A binder at this site on the Burkholderia antitoxin YwqK faces a mixed chemical problem. Strands, loops and a short helical stretch place charged groups beside aromatic and aliphatic side chains, so covering the oily surface risks burying polar groups without partners.

Target sequence: MNREAPMSDLTYKSNGLTYLGATPFSGVAYSENEMGVREEETSYVDGLRCGLSREWNDDGTLVKEAMYSWDVFHGAARTWHDNGQLERDGEYEYGIALHEKLWDEQGNLLSDYVLSKDDGQYEFLEKLRQIYRGGKNVGDDESEPAQT

Starting nanobody: QVQLVESGGGLVQAGGSLRLSCAASGSVLKHLDVGWYRQAPGKQRELVAAINTGGGTKYADSVKGRFTISRGNAKNTVYLQMNSLSVEDTAVYYCAAQRFEGSLILFEEELVNYWGQGTQVTVSS

Folding the sequences together gives this model.
């Protein structure tokens, strides 16, 4: 199940899933440049990006590390400038930023974003939570006590 | 704060072309979904085209095949190439940006975080 496969062996099909041969891929897909240096590693479950994704530049420096679910950012995501300085540090749910900081190449803060209940994206996130299992608090958790 | 600046609007003959540009302060636009909205006098503002951070695109039916949204190479600029323009394309065009990350192309007006001031496009017959 948690196999490694070169991305060149994978096929993205019109049903929205990524396949290894006839089977929706589960495992780690990778690519390398012509020198054999790793460019990308991305985890898949049943043909969808799910779990950790990493990207490196040609020098082998990590430039992206992000969590996915169902082919969208879901969890933490970080990117780095080519000089190794942090570029982005954020937390996402269903592709929507809950919070996100951005910096330039000198380490100056460019943006410090936090999702507000007054943002239209907040209501949209609540809709996505209701559609997917993350929104189960409305009906599925009635029998469970609140945490704290 | 992110500030969006549009350019490239103007007067053009029907059948002609224009290229709109949108840039942001700092190097943050590459981290945002970007779209173009337009509003003609007396009409509701409508999404024309959007591009997500991964390069996925979405177009209004009225512009498909005529308009192309794109990003500059690793740059803080987004373009809207508008070909085969007609009088119905006359409007103020707005650059809009939102924080959304994934393969889905969802660009809704209530999700927009940042708006430009707009640039006028006028198509003469």
């Amino acid at each position: 199940m948690n196999r490694e496969a070169p991305m060149s062996d994978l096929t993205y099909k019109s049903n929205g899933l990524t396949y290894l041969g006839a089977t929706p891929f589960s495992g780690v897909a990778y690519s390398e440049n012509e020198m054999g240096v790793r460019e990308e590693e991305t985890s898949y479950v049943d043909g969808l990006r799910c779990g950790l994704s990493r990207e490196w530049n040609d020098d082998g420096t990590l430039v992206k590390e992000a969590m996915y679910s169902w082919d969208v950012f879901h969890g933490a995501a970080r990117t780095w400038h080519d000089n190794g300085q942090l570029e982005r540090d954020g937390e996402y749910e269903y592709g929507i930023a809950l919070h996100e900081k951005l910096w330039d190449e000198q380490g100056n803060l460019l943006s410090d974003y936090v999702l507000s209940k007054d943002d239209g994206q907040y209501e949209f996130l609540e809709k996505l939570r209701q559609i997917y299992r993350g929104g189960k608090n409305v009906g599925d958790d009635e029998s469970e006590p609140a945490q704290t | 704060q992110v500030q969006l600046v549009e350019s490239g609007g103007g007067l053009v003959q029907a059948g002609g072309s224009l290229r709109l540009s949108c840039a942001a302060s700092g190097s943050v636009l590459k981290h945002l979904d970007v779209g173009w909205y337009r509003q003609a006098p007396g009409k509701q503002r409508e999404l024309v085209a959007a591009i997500n951070t991964g390069g996925g695109t979405k177009y209004a039916d009225s512009v498909k095949g005529r308009f192309t949204i794109s990003r500059g190479n690793a740059k803080n600029t987004v373009y809207l190439q508008m070909n085969s323009l007609s009088v119905e394309d006359t409007a103020v065009y707005y650059c809009a940006a939102q924080r959304f990350e994934g393969s889905l192309i969802l660009f809704e007006e209530e999700l927009v975080n940042y708006w430009g001031q707009g640039t006028q496009v006028t198509v003469s017959s």

All structures here, and every gain, loss or tie, are computed rather than measured. Numbering runs sequentially along each chain, not by an antibody scheme, and residues belong to the binder unless labelled as the target's. Each variant is built on the baseline, the best design so far, and compared with it.

Variant p.His31Asn+p.Glu101Leu+p.Tyr114Met is predicted to be strongly affinity-lowering. In the baseline, His31 in CDR1 hydrogen-bonds to target Arg88. Glu101 in CDR3 forms a salt bridge with that arginine and pairs its backbone with target Phe73 and Gly95, while Tyr114 only grazes the target. Losing the charge may matter, but the variant has no reliable modelled placement to check this against.

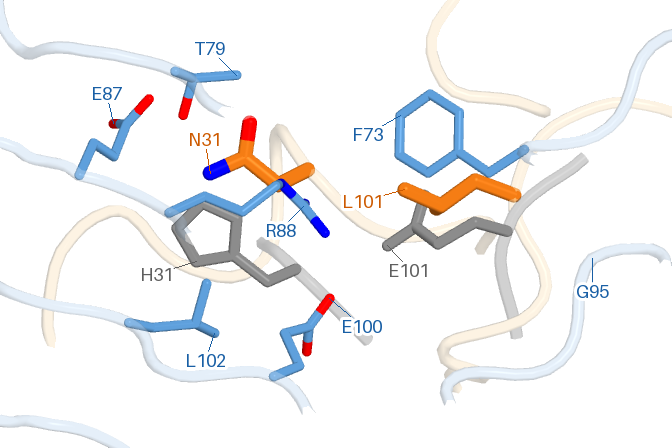
Swaps p.Glu101Leu and p.His31Asn near target Phe73, Glu87, Arg88 and Gly95, with old side chains gray, new ones orange and target residues blue. Only one of the repeated predictions is pictured each time, with dashes for its possible hydrogen bonds; the text counts only contacts that most of the models share.

Against the baseline, p.Leu111Phe+p.Asn113Asp likely loses on predicted binding. In CDR3, Leu111 rests against target Gln121 and Phe124 in the helix, and Asn113 hydrogen-bonds to target Tyr113. Extra bulk or a new negative charge could be unwelcome, though the resulting complex is too uncertain to say.

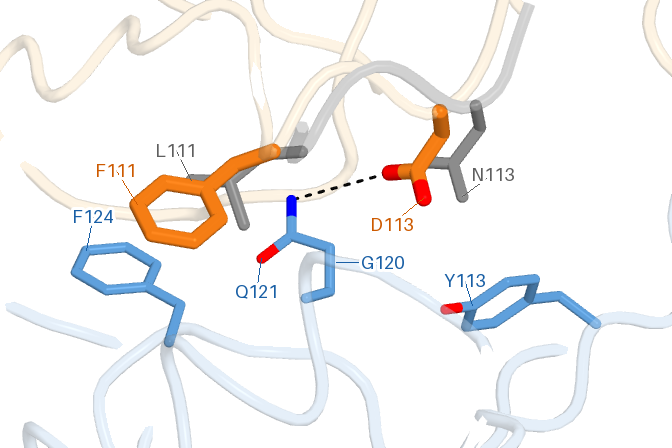
Swaps p.Leu111Phe and p.Asn113Asp near target Tyr113, Gln121 and Phe124.

With p.Leu104Phe+p.Leu106Thr, the binder's modelled hold on the target tightens. Leu104 in CDR3 has no steady partner, whereas Phe104 reaches target Val72. Thr106 gives up the leucine's contact with target Phe124. The larger ring plausibly adds more than is lost, and both swaps enter the baseline.

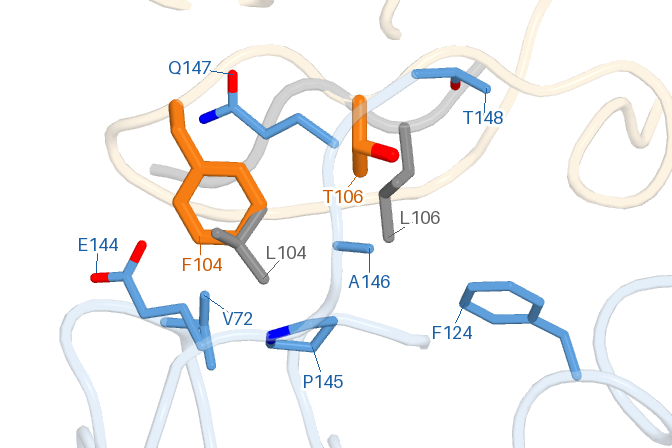
Swaps p.Leu104Phe and p.Leu106Thr with target Val72, Phe124 and Glu144 through Thr148.

The binder with p.His31Phe+p.Gly56Arg is a stronger predicted hit than the baseline. Phe31 lies against target Glu87 and Leu102, as histidine does, and Arg56 in CDR2 reaches target Tyr12 where glycine has no lasting contact. Either a less polar ring or the added contact might help. Both swaps are kept.

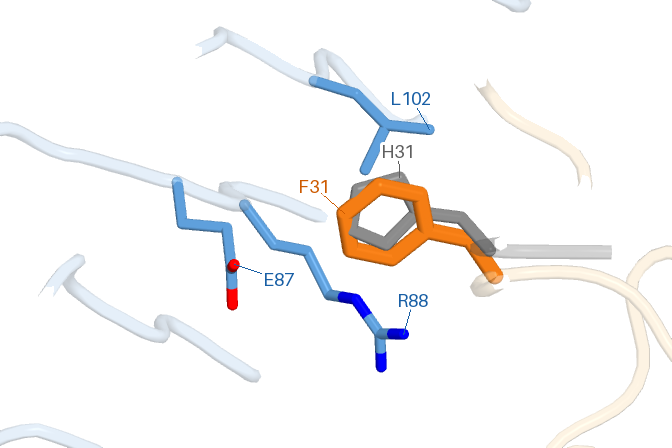
Swap p.His31Phe near target Glu87, Arg88 and Leu102.

As far as computed binding goes, p.Phe31Asn+p.Arg56Trp is highly detrimental. Asn31 keeps target Leu102 and trades packing against target Glu87 for a hydrogen bond to target Arg88. Trp56 still touches target Tyr12. These modest changes do not explain so large a loss.

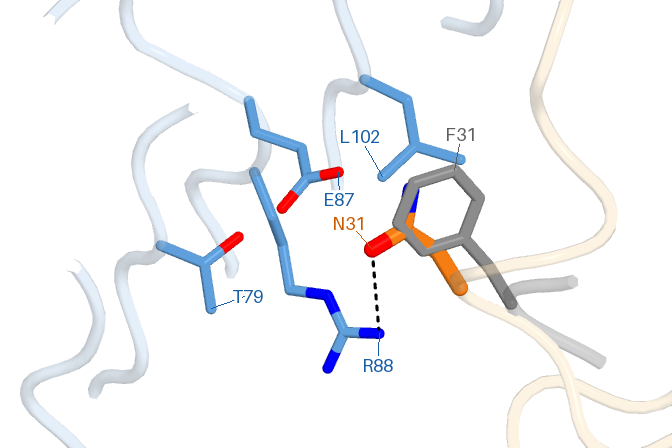
Swap p.Phe31Asn near target Thr79, Glu87, Arg88 and Leu102.

Here is the call for p.Glu101Asp+p.Ser103Phe: predicted binding is sharply down. Asp101 loses the salt bridge to target Arg88 and the backbone bond to target Phe73. Phe103 leans on target Asp71 without serine's hydrogen bonds, and nearby Arg99 and Phe100 also shed contacts. Aspartate, one carbon shorter than glutamate, may have the charge but lack the reach.

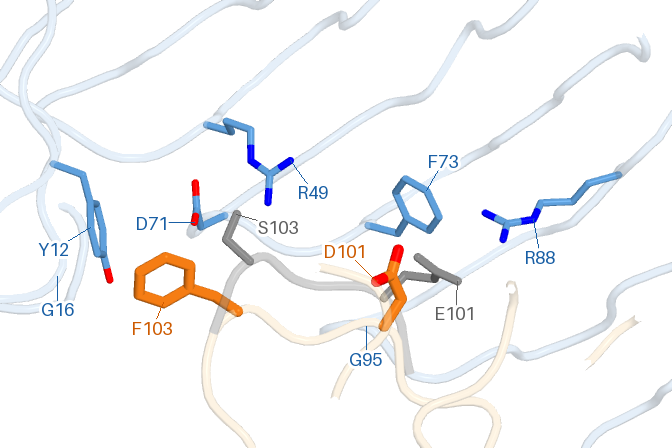
Swaps p.Glu101Asp and p.Ser103Phe near target Asp71, Phe73, Arg88 and Gly95.

Variant p.Phe31Met+p.Asn113Leu is computed to be strongly affinity-lowering. In the baseline, Phe31 covers target Glu87 and Leu102, and Asn113 hydrogen-bonds to target Tyr113, Asp119 and Gln121. A leucine side chain cannot make such bonds, which is a possible cause, but no dependable structure emerges for the variant.

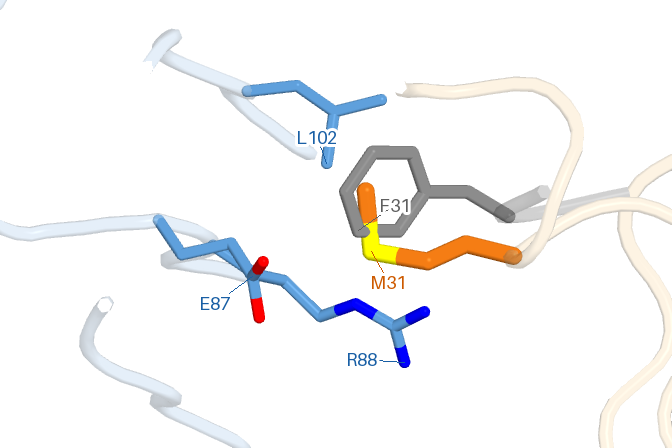
Swap p.Phe31Met near target Glu87, Arg88 and Leu102.

Against the baseline, p.Ser103Gly likely wins on predicted binding. Glycine gives up the side-chain hydrogen bond to target Asp71 and keeps the backbone one. No new contact explains the gain, though glycine's flexibility may let CDR3 settle more easily. Gly103 is carried forward.

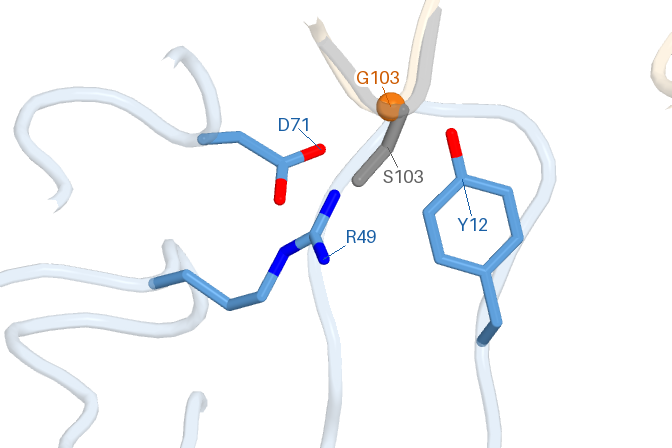
Swap p.Ser103Gly near target Tyr12, Arg49 and Asp71.

With p.Val28Gln+p.Lys30Gln+p.Arg56Trp, the modelled hold loosens greatly. In CDR1, Val28 sits on target Leu102 and Leu110, and Lys30 forms a salt bridge with target Glu87. The polar, uncharged glutamines merely brush these strands, which may account for the loss. Trp56 could contribute too, since it touches target Tyr12 without arginine's hydrogen bond.

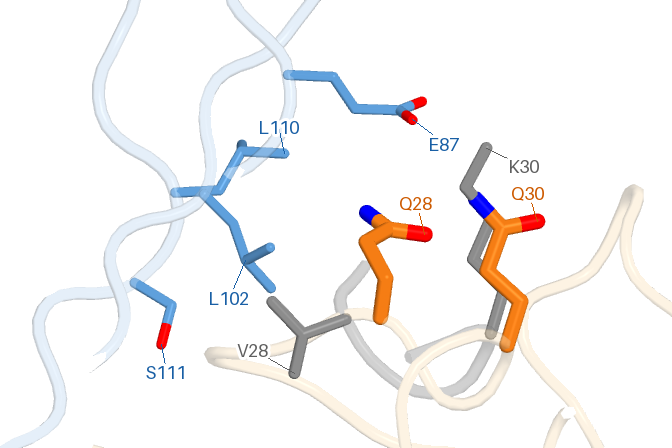
Swaps p.Val28Gln and p.Lys30Gln near target Glu87, Leu102 and Leu110.

The binder with p.Arg56Leu is predicted to be a hit comparable to the baseline. Leucine loses both the hydrogen bond and the packing with target Tyr12, suggesting that this CDR2 contact contributes little. Arg56 stays.

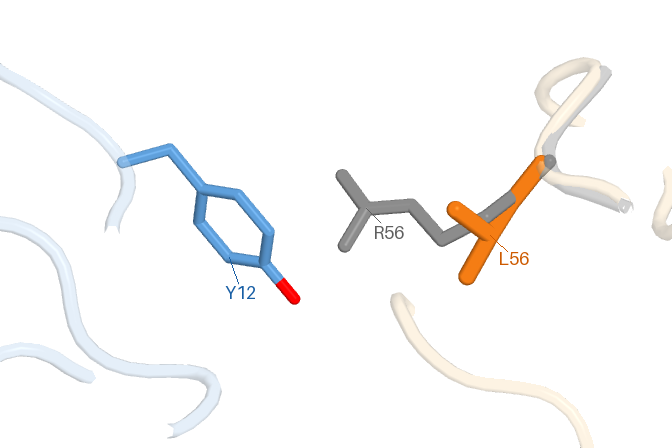
Swap p.Arg56Leu with target Tyr12.

For expected binding, p.Tyr114Leu is neutral. Tyr114 only skims target Tyr113, and leucine has no steady partner, as fits a position at the rim. Elsewhere, small gains and losses appear to cancel: Asn113 gains a hydrogen bond to target Asp119, for example, while Arg99 loses its bond to target Ser111. Tyr114 remains.

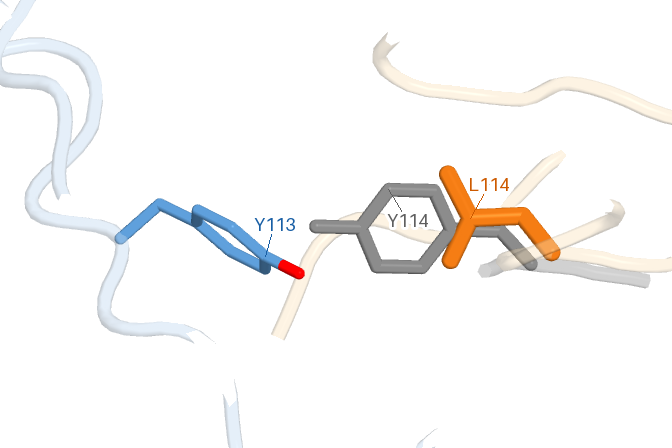
Swap p.Tyr114Leu with target Tyr113.

The call for p.Gly103His+p.Glu108Leu+p.Asn113Gln is that predicted binding is up. His103 keeps the backbone bond to target Asp71 and adds packing and a hydrogen bond with target Arg49. Gln113, longer than asparagine, retains bonds to target Tyr113 and Gln121 while also engaging target Asp119. Position 108 exchanges target Thr148 for a glancing contact with target Phe124. Meanwhile, Phe104 leaves target Val72 and replaces Arg56 on target Tyr12. The added polar contacts may help, but no swap is isolated, and all three enter the baseline.

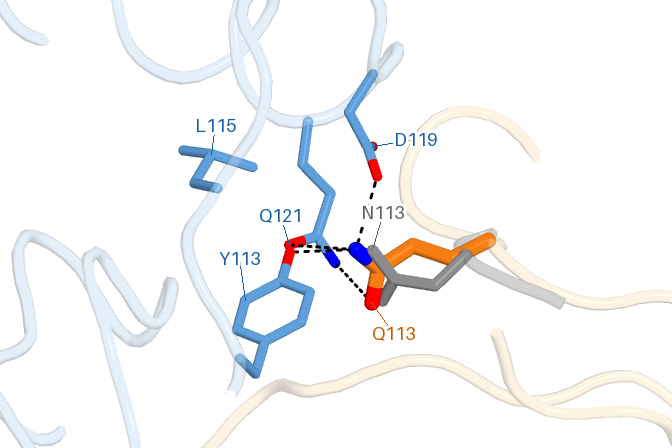
Swap p.Asn113Gln near target Tyr113, Leu115, Asp119 and Gln121.

Variant p.Leu111Ser is predicted to be strongly affinity-lowering. Leu111 nestles among target Ile96, Gln121 and Phe124, with a backbone hydrogen bond to that glutamine. Small, polar serine retains only a faint touch on the glutamine, and His103 loses target Arg49. This lone swap suggests that the leucine anchors CDR3.

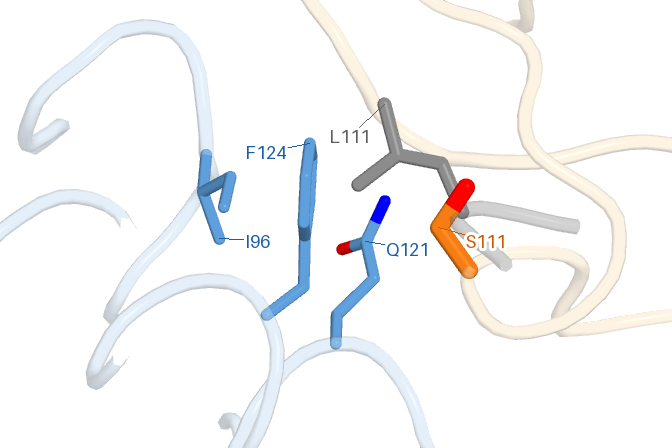
Swap p.Leu111Ser near target Ile96, Gln121 and Phe124.

Against the baseline, p.His103Phe likely ties on predicted binding. Phenylalanine keeps the packing with target Arg49 and the backbone bond to target Asp71, so histidine's side-chain hydrogen bond seems dispensable. This tolerance also points toward Asp101 as the problem in p.Glu101Asp+p.Ser103Phe, although the background differs. His103 stays.

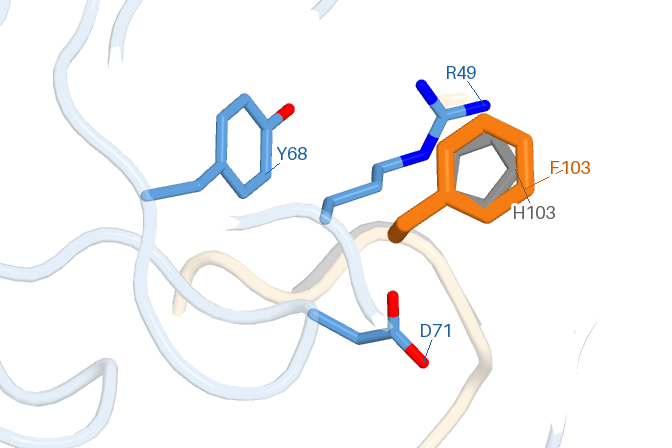
Swap p.His103Phe near target Arg49, Tyr68 and Asp71.

With p.Phe31Ser+p.Phe104Tyr, the modelled hold is essentially unchanged. Ser31 loses target Glu87 but still meets target Leu102, and Tyr104 keeps the ring's contacts with target Tyr12 and Asp71. Position 31 apparently needs no aromatic ring in this background. Neither swap is adopted.

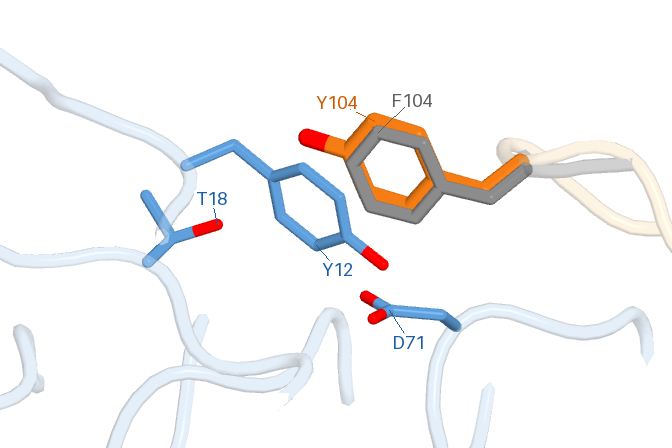
Swap p.Phe104Tyr, from the paired variant, near target Tyr12, Thr18 and Asp71.

The binder with p.Phe104Tyr alone is a comparable predicted hit. The ring stays on target Tyr12 while its contact with target Asp71 lapses. The hydroxyl seems to add nothing, making it unlikely that it masks a cost of Ser31 in the preceding variant. Phe104 remains.

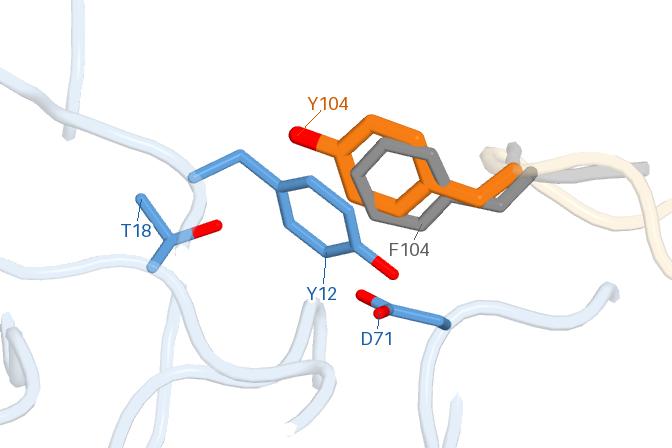
Swap p.Phe104Tyr alone, near target Tyr12, Thr18 and Asp71.

As far as computed binding goes, p.Phe100Tyr+p.Leu111Ile is detrimental. Tyr100 keeps target Gly95 and Ile96 but loses target Val72. Ile111 loses target Ile96 and the backbone bond to target Gln121. The added hydroxyl or isoleucine's branching near the backbone may disturb the fit, and closer packing of Leu108 with target Phe124 does not compensate.

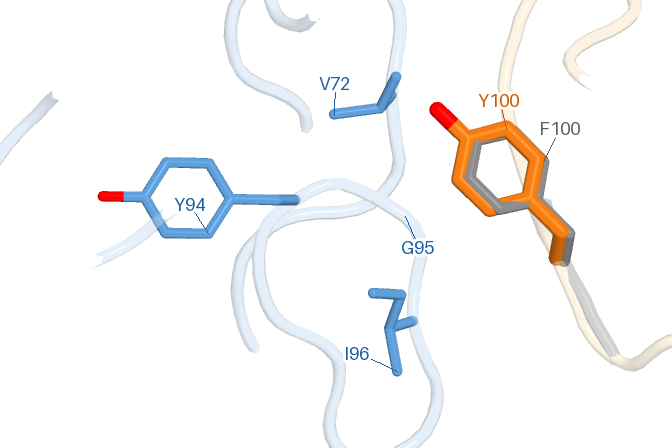
Swap p.Phe100Tyr near target Val72, Tyr94, Gly95 and Ile96.

The best design overall is therefore p.His31Phe+p.Gly56Arg+p.Ser103His+p.Leu104Phe+p.Leu106Thr+p.Glu108Leu+p.Asn113Gln. It is predicted to bind far better than the start, and its interface is modelled with confidence.

Final nanobody: QVQLVESGGGLVQAGGSLRLSCAASGSVLKFLDVGWYRQAPGKQRELVAAINTGGRTKYADSVKGRFTISRGNAKNTVYLQMNSLSVEDTAVYYCAAQRFEGHFITFLEELVQYWGQGTQVTVSS

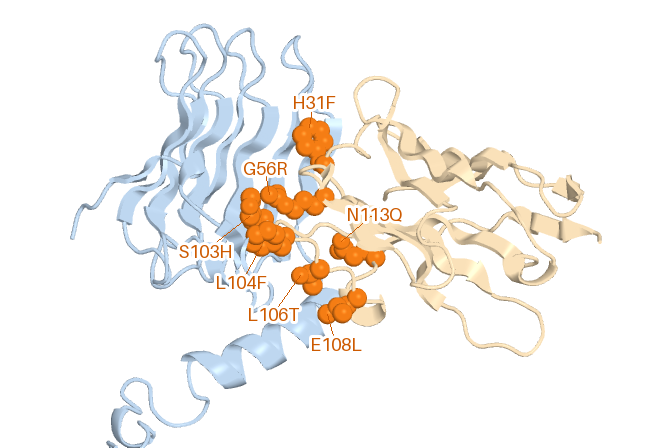
The final complex, with the target pale blue, the binder pale orange and side chains that differ from the start as orange spheres.

The predictions favor an interface carried mainly by CDR3. The clearest preference is for leucine at 111, against target Ile96, Gln121 and Phe124. Evidence from combined swaps supports glutamate at 101 to reach target Arg88, an amide at 113 to hydrogen-bond around target Tyr113, and phenylalanine at 100. Position 104 takes phenylalanine or tyrosine, while 103 accepts several side chains when its backbone stays paired with target Asp71. In CDR1, the favored designs keep nonpolar Val28 near target Leu102 and positive Lys30 opposite target Glu87. Positions 31, 56 and 114 each tolerate some change.

The predictions argue most directly against a small polar residue at 111. Less certainly, because these swaps come only in combination, they disfavor reshaping that leucine, shortening or neutralizing Glu101, replacing the amide at 113 with an acid or a hydrocarbon, and placing glutamines at 28 and 30, asparagine at 31 or tryptophan at 56.